The target is the HTH arsR-type domain-containing protein from Pontiella; the sequence shown may be one domain of it.

Target sequence: MRLEMLSLLNGRPPMFVQAIGEQLGCSEDVASKQLQLLADGDFLSQERKGRFLFYSGMESDRLGCLVLEESLRDGADLGSIMKSLTAFTHERRILIVRELAKGARVFEELCGATGISLDAMKRHLRKLEGRGFVERRDGCWHGIARKDRLGKDLLRIVLD

Starting binder, a minibinder and the first baseline: DDEERREFNRAHNEKVDAAERFIEILGRIARRARFTSRAGRFILRIVILVFAEFFPDFRDEDSIEAAEEMAEFISEVAEDLTEE

This is the structural model for those sequences.
Amino acid sequence: MRLEMLSLLNGRPPMFVQAIGEQLGCSEDVASKQLQLLADGDFLSQERKGRFLFYSGMESDRLGCLVLEESLRDGADLGSIMKSLTAFTHERRILIVRELAKGARVFEELCGATGISLDAMKRHLRKLEGRGFVERRDGCWHGIARKDRLGKDLLRIVLD
Amino acid sequence: DDEERREFNRAHNEKVDAAERFIEILGRIARRARFTSRAGRFILRIVILVFAEFFPDFRDEDSIEAAEEMAEFISEVAEDLTEE
């Protein structure tokens, strides 16, 4: 439902809550609650004109919506999607993957290049390894180019 | 049985309370995203959209299991946002 709201609102003039509910086949109360959640997450802009609330989408989020929609159409479940996404919910894991894209590194080189402490690096590498974005081979850490669509999309985002 | 009814009602209310906490956490994560890199913000916006899309109705058992799984992921994301 919420993906449908974003798809409806992206690239369109602001819409009134009743019109959104009618278009999606849900009650005003359901639509209003869902729209407020999306606005709190900065996926929608909200504007009050008199007694009425209007919502408009953000074109900048179109690609993120497409990534998620494609993963769902590929049959990925919630757990696998979130496991992939949480590889990169820490800035330091993004940095690590960017460094490994330049070439394989021994552990100490990676710590030196990133400025990440030994203990934190161990934890980050374990998380990245468990999510399939890095591997240890012959004493060096290597970045992995996953073959699934979500893995490819996430790596593109991280390396852009 | 009165005991079974009370236990069912207690479990239901706990599920509703958990749902309300998840909604609040989604808003907090979205607001804090502004302190991250462009790539990090993009990832976090996708995460927030996943939470928003899959946030369950806690009135059935499948929704409860999904909410528990989401709570673990929400906690992991929140930890990442506060960890240095």

Every structure and every binding effect described here is computed, not measured, and any of them could be mistaken.

### V47M with V50Y

Both substitutions fall on helix 2 of the binder. In the baseline, V47 lies against M82 and L85 of the target, and V50 against L68 and M82, so both valines sit on a greasy surface.

Here's what V47M and V50Y are predicted to do together: they lower affinity, and by a wide margin. The baseline stays as it is. The model no longer settles on a placement for the binder, so no new contacts can be read. One possible reason is that tyrosine brings bulk and a polar hydroxyl to a surface that valine suits, but the pair cannot be separated.

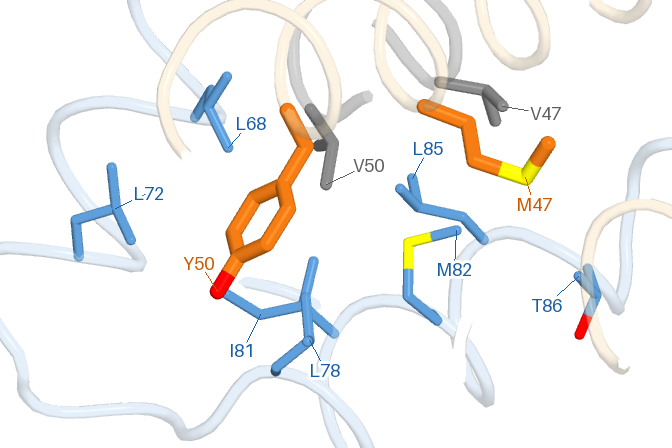
V47M and V50Y, with the old side chains in gray, the new ones in orange and target residues including L68, M82 and L85 in blue. Dashes in these pictures mark polar contacts in a single prediction; the text follows the consensus of the predictions, so the two can differ.

### I23A with E76V

I23, on helix 1, covers L37 of the target. E76, on helix 3, lies along T86 and forms a salt bridge with R131.

Per the model, this pair probably does not alter affinity for the target, and the baseline is kept. A23 holds no lasting contact, while V76 still touches T86 but has no charge to offer R131. The likely reading is that neither lost contact matters much here, though a gain from one substitution could be hiding a loss from the other.

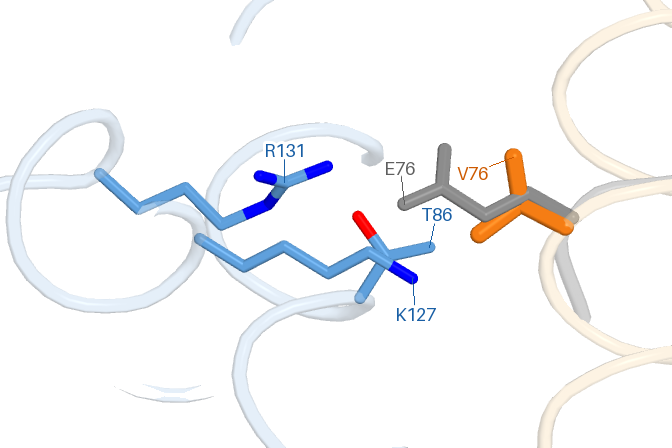
E76V beside T86, K127 and R131 of the target.

### D57E

D57 sits in the loop after helix 2 and has no lasting contact with the target. The substitution lengthens the side chain and keeps its negative charge.

Relative to the baseline, D57E makes the predicted interaction with the target neither stronger nor weaker, so the baseline carries on. E57 also finds nothing to hold. With the charge unchanged and no partner nearby, there is little reason to expect a difference.

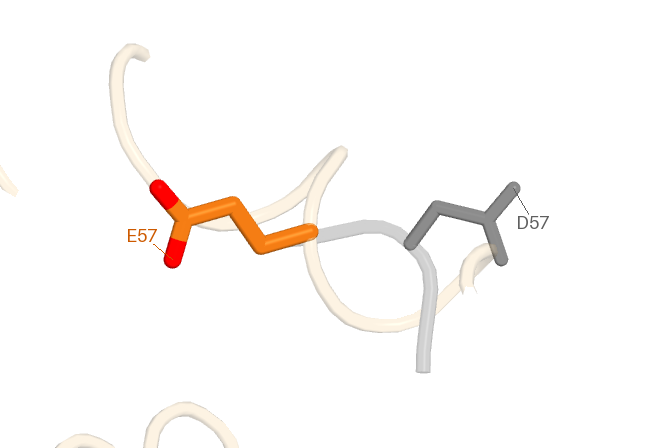
D57E, with the old binder laid onto the new pose; no target residue is close enough to be drawn.

### E84P

E84 is the last residue of the binder. Its backbone hydrogen-bonds to R92 of the target.

Here's what E84P is predicted to do to this binder: it keeps affinity unchanged. The baseline remains in place. P84 only grazes H90 and R92, and the hydrogen bond is gone. A single bond at the very end of the chain probably contributes little.

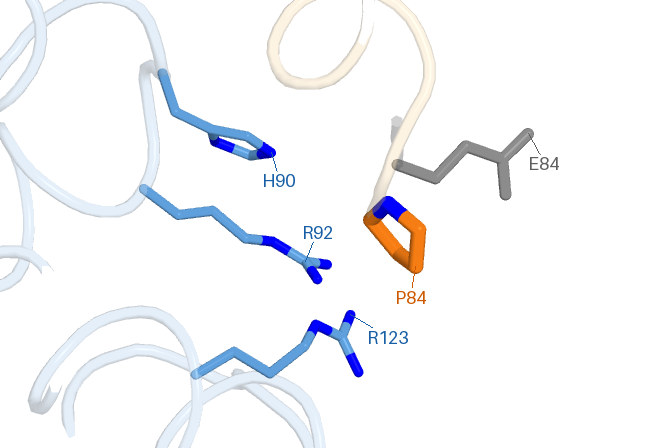
E84P near H90, R92 and R123 of the target.

### A30V

A30 is on helix 1, where it comes just within reach of G41 and D42 of the target. Valine is a modestly larger, still nonpolar replacement.

Per the model, A30V probably does not alter affinity for the target, and the baseline is not replaced. V30 makes no steady contact of its own, although I46 on helix 2 now reaches V67. The added bulk seems to find no target surface to cover.

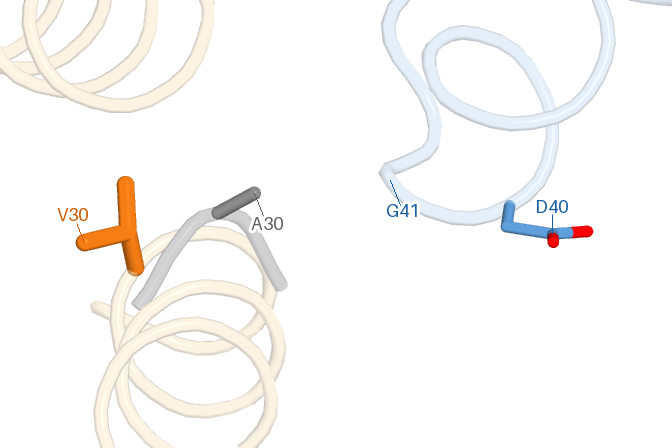
A30V near D40 and G41 of the target.

### F73W

F73 is on helix 3 and rests against G79 and M82 of the target. The substitution exchanges one aromatic side chain for a larger one.

Relative to the baseline, F73W makes the predicted interaction with the target stronger, and it becomes the new baseline. W73 keeps G79 and M82 and extends to L78, K83 and T86. Nearby, E69 gains contact with L78 while M70 loses most of its own. The likely reason is the broader nonpolar surface of tryptophan, which covers more of this target helix.

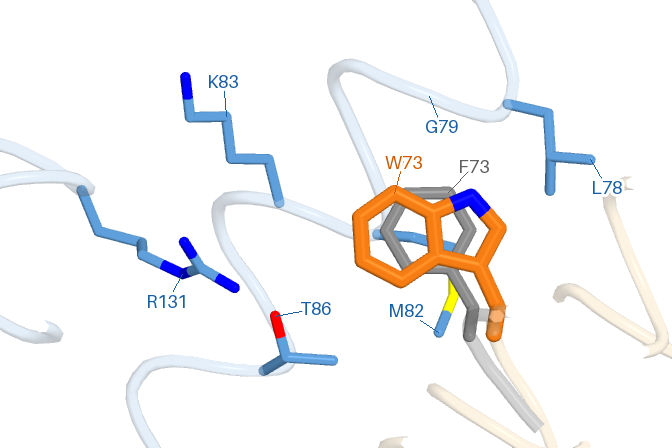
F73W against L78, G79, M82, K83 and T86 of the target, with R131 nearby.

### E83D

E83 is in the loop at the binder's C-terminal end. Its backbone hydrogen-bonds to H90 of the target, its side chain also lies against H90, and its charge pairs with R123.

Here's what E83D is predicted to do to this binder: it leaves affinity where it was. The baseline stays. D83 retains the backbone hydrogen bond and the salt bridge but gives up the packing against H90. Next to it, the backbone of E84 bonds to H124 instead of R92. Preserving the negative charge opposite R123 probably accounts for the small effect.

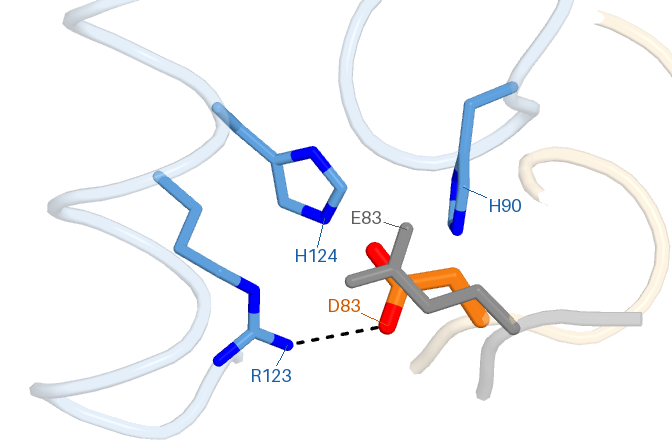
E83D near H90, R123 and H124 of the target.

### R28E

R28 is on helix 1 and has no steady contact with the target. The substitution reverses its charge.

Per the model, R28E probably does not alter affinity for the target, so the baseline is unchanged. E28 just reaches Q34. Elsewhere L49 gains L6 and E53 gains L72, while E84 loses its backbone hydrogen bond to R92. A charge reversal likely matters little where no charged partner is engaged.

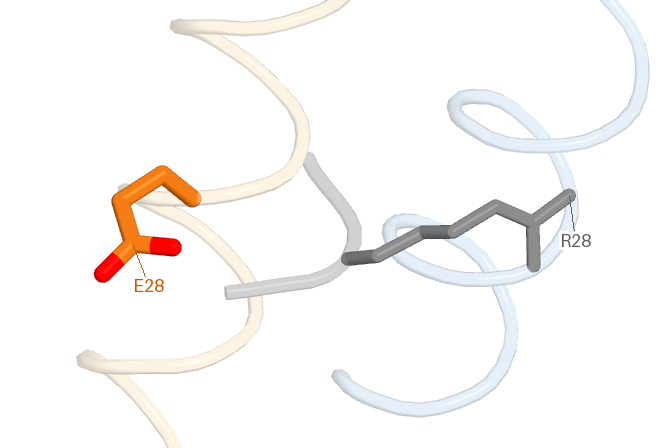
R28E, with the old binder laid onto the new pose; no target residue is close enough to be drawn.

### A52M

A52 is on helix 2, and its contact with the target is a backbone hydrogen bond to R2. Methionine adds a long, flexible, nonpolar side chain.

Relative to the baseline, A52M makes the predicted interaction with the target neither stronger nor weaker, and the baseline is retained. M52 keeps the backbone bond and adds contact with L38 and F43. The gain in nonpolar contact is real in the model, yet it brings no benefit; the cost of holding a flexible side chain still may cancel it.

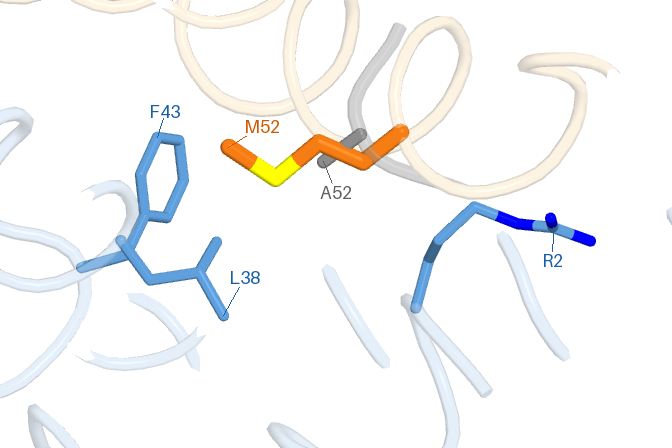
A52M near R2, L38 and F43 of the target.

### M70N

M70 is on helix 3, near W73. In the current baseline it only brushes L78 of the target. Asparagine is shorter and polar.

Here's what M70N is predicted to do to this binder: it lowers affinity. The baseline stays. N70 has no steady contact, and E69 loses its hold on L78, while L49 gains L68. A polar side chain is probably a poor match for the nonpolar surroundings of L78, even though the contact given up is a light one.

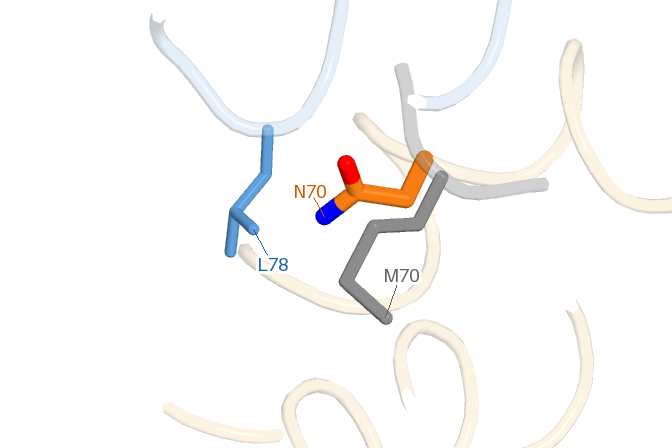
M70N near L78 of the target.

### F35M

F35 lies at the end of helix 1 and rests against T89 of the target. The substitution trades a rigid aromatic ring for a flexible nonpolar chain.

Per the model, F35M probably does not alter affinity for the target, and the baseline holds. M35 keeps T89 and adds H90 and E91. I43 also gains L154, and M70 gains L78. The position seems to accept either nonpolar side chain, and the additional contacts earn no predicted advantage.

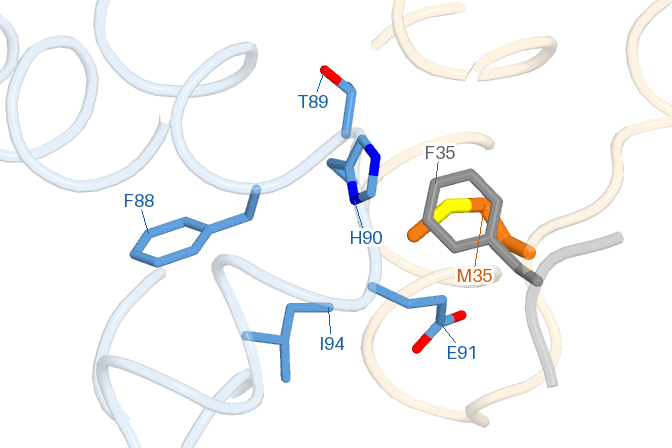
F35M near F88, T89, H90, E91 and I94 of the target.

### V50G

V50, on helix 2, lies against L68, I81 and M82 of the target. Glycine removes the side chain altogether, and it generally makes a helix less stable.

Relative to the baseline, V50G makes the predicted interaction with the target neither stronger nor weaker. The baseline is kept. G50 just meets L68, while I46 moves into contact with that same leucine. This may partly make up for the loss, though the contacts do not fully explain why so large a trim costs so little.

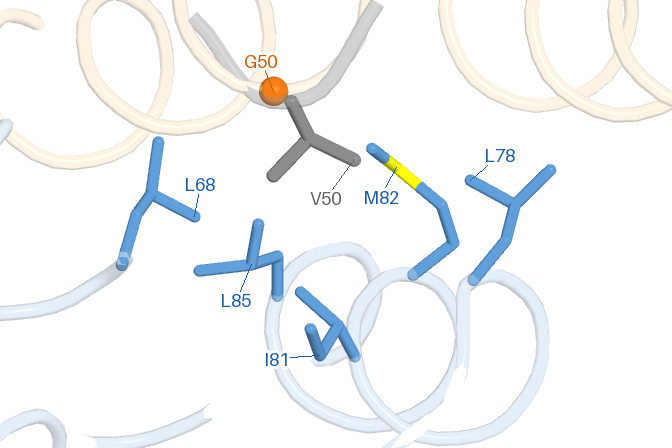
V50G among L68, L78, I81, M82 and L85 of the target.

### E20D with D80E

E20, on helix 1, lightly touches K33 and L37 of the target. D80, on helix 3, is far more engaged: it hydrogen-bonds to T89, lies against T89 and H90, and forms salt bridges with R93 and K127. Both substitutions keep the negative charge and change only the length.

Here's what E20D and D80E are predicted to do together: they lower affinity, and the drop is large. The baseline stays. The model finds no dependable placement, so the new contacts cannot be judged. Since D80 holds much more of the target than E20 does, a poorer fit of the longer side chain there is a plausible cause, but the pair leaves this unproven.

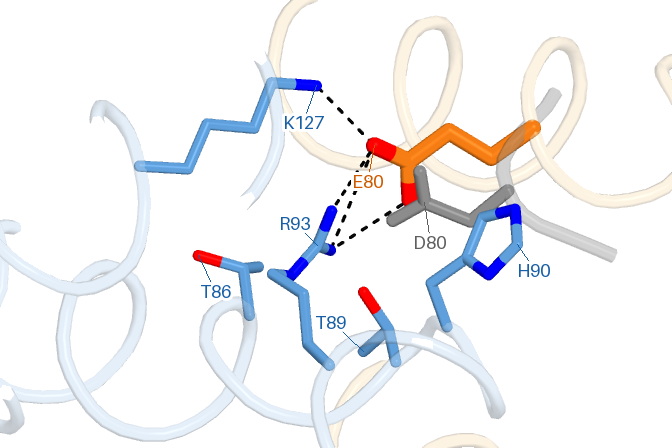
D80E near T86, T89, H90, R93 and K127 of the target.

### E24D with A52V

E24, on helix 1, skims D40 and G41 of the target. A52, on helix 2, offers its backbone hydrogen bond to R2.

Per the model, this pair probably does not alter affinity for the target, and the baseline continues. D24 has no steady contact. V52 keeps the backbone bond and also lies against R2 and L38. As with methionine at this position, added nonpolar contact brings no predicted gain, although here a second substitution is present.

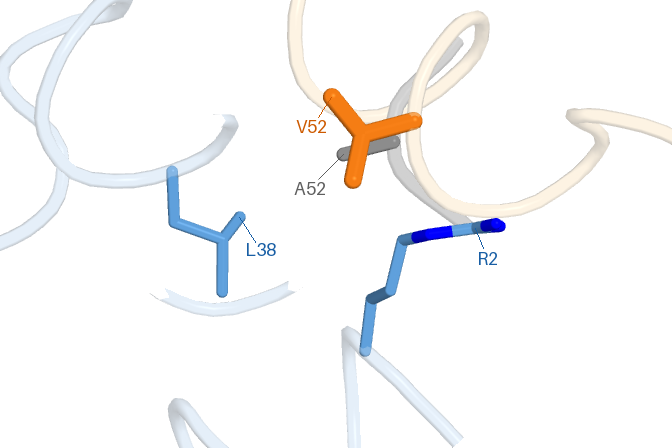
A52V near R2 and L38 of the target.

### I43R with R45E

Both residues are on helix 2. I43 fits against F88 and I157 of the target. R45 hydrogen-bonds through its side chain to the backbone of D42, lies against F43 and D61, and forms a salt bridge with D61.

Relative to the baseline, I43R and R45E together make the predicted interaction with the target much weaker. The baseline is not replaced. R43 turns to T89 and H90, with a hydrogen bond to the backbone of T89, but E45 holds nothing. Contacts from S37 to E91, A39 to I157 and L49 to C65 also disappear. Placing a negative charge near D61 probably causes repulsion, and a charged residue replaces a nonpolar one beside F88 and I157; their shares cannot be told apart.

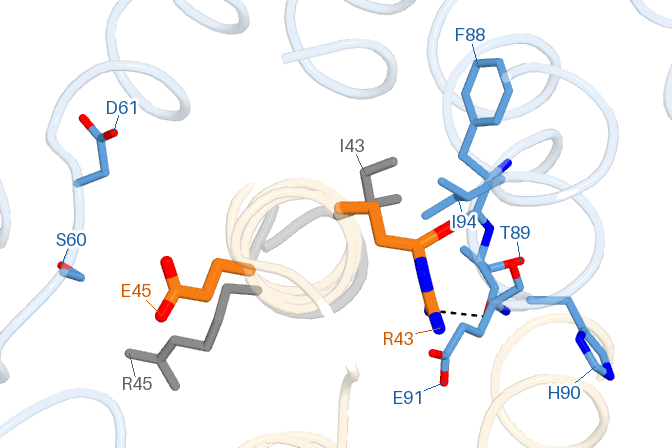
I43R and R45E near D61, F88, T89, H90 and E91 of the target, with S60 and I94 also drawn.

### F42M

F42, on helix 2, lies against L63 and I157 of the target. Methionine is nonpolar too, but not aromatic.

Here's what F42M is predicted to do to this binder: it keeps affinity unchanged. The baseline remains. M42 touches the same L63 and I157, while the backbone of F55 loses its hydrogen bond to R2. Nonpolar contact, more than an aromatic ring, appears to be what this spot requires.

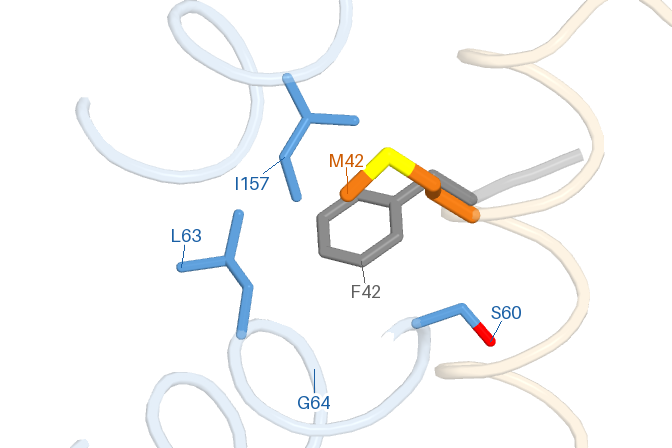
F42M near S60, L63, G64 and I157 of the target.

### E53L with F54M

These neighbors are near the end of helix 2. E53 lies against L3 of the target and hydrogen-bonds through its side chain to the backbone of L3. F54 covers L72, D77, L78 and I81.

Per the model, this pair probably boosts affinity for the target, and it becomes the new baseline. The binder shifts in its pose. L53 rests against L3 and L78, while M54 keeps only L78. L49 gains L6, V50 gains L78 and E83 hydrogen-bonds to H90, whereas L49 leaves F43, E69 leaves L78 and A52 gives up its bond to R2. Leucine in place of a charged residue probably suits L3 and L78 better, but the two substitutions share the credit.

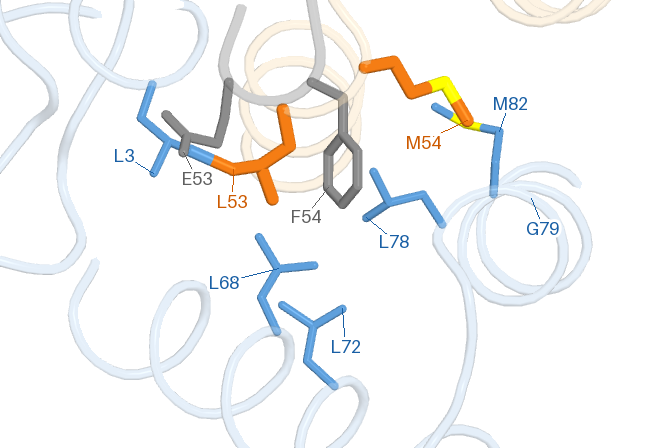
E53L and F54M near L3, L68, L72, L78, G79 and M82 of the target, with the old binder laid onto the new pose.

### R41M with F55W

R41, on helix 2, just reaches F43 of the target. F55, in the loop that follows, lies against R2.

Relative to the baseline, R41M and F55W together make the predicted interaction with the target weaker, so the baseline stands. The pose shifts again. M41 has no steady contact, while W55 stays against R2 and adds a backbone hydrogen bond to it. R31 gains D42, T36 gains E91 and I43 gains L154, but L44 loses T89 and L49 loses L6. The contacts do not clearly explain the result, and the pair cannot be divided.

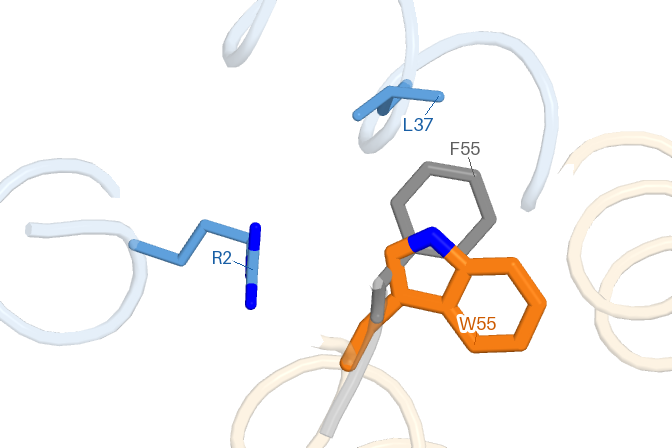
F55W near R2 and L37 of the target, with the old binder laid onto the new pose.

### The final design

The best design overall is the starting binder with F73W, E53L and F54M. It is predicted to bind better than the start, and the model is confident of its interface.

Final binder sequence: DDEERREFNRAHNEKVDAAERFIEILGRIARRARFTSRAGRFILRIVILVFALMFPDFRDEDSIEAAEEMAEWISEVAEDLTEE

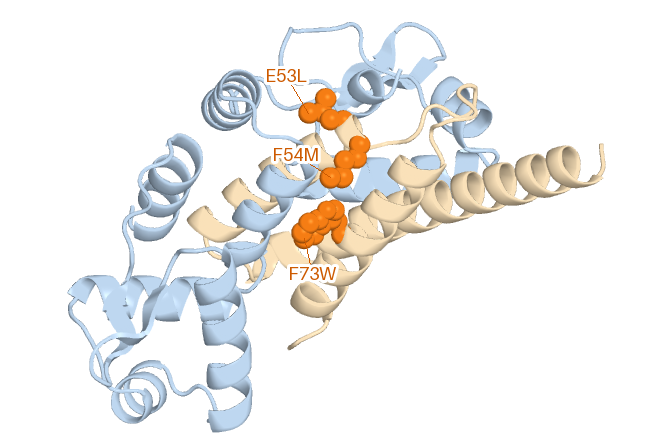
The whole final complex, with the target in pale blue, the binder in pale orange and the side chains that differ from the start as orange spheres.

### What this target wants from a binder

The predictions favor a nonpolar helix 2 lying across the target's own nonpolar surface. In the final design, F42, I43, I46, V47, L49 and V50 meet residues such as L63, L68, M82, L85, F88 and I157, and L53 and M54 add L3 and L78. Methionine also serves at 42, so shape there has some latitude. Position 50 tolerates glycine, but tyrosine there is part of a pair predicted to do great harm.

On helix 3, position 73 gives the clearest lesson, because its substitution is tested alone: a large aromatic side chain, tryptophan over phenylalanine, is favored along M82, K83 and T86. Close by, position 70 is better left nonpolar than changed to asparagine.

Charge matters at particular points. A positive side chain at 45 suits D61, and aspartate at 80 suits T89, R93 and K127. Reversing the first or lengthening the second appears only in pairs that fare much worse, so the blame is probable, not settled. A negative residue at 83 faces R123, and aspartate does as well as glutamate.

More contact is not always better: larger nonpolar residues at 52 touch more of the target without a predicted gain. Positions 28, 30, 57 and 84 tolerate the changes tried, so they are unpromising places to look for affinity. What the predictions advise against is placing polar or charged groups on the nonpolar surface, putting negative charge near D61, and disturbing D80 without good reason.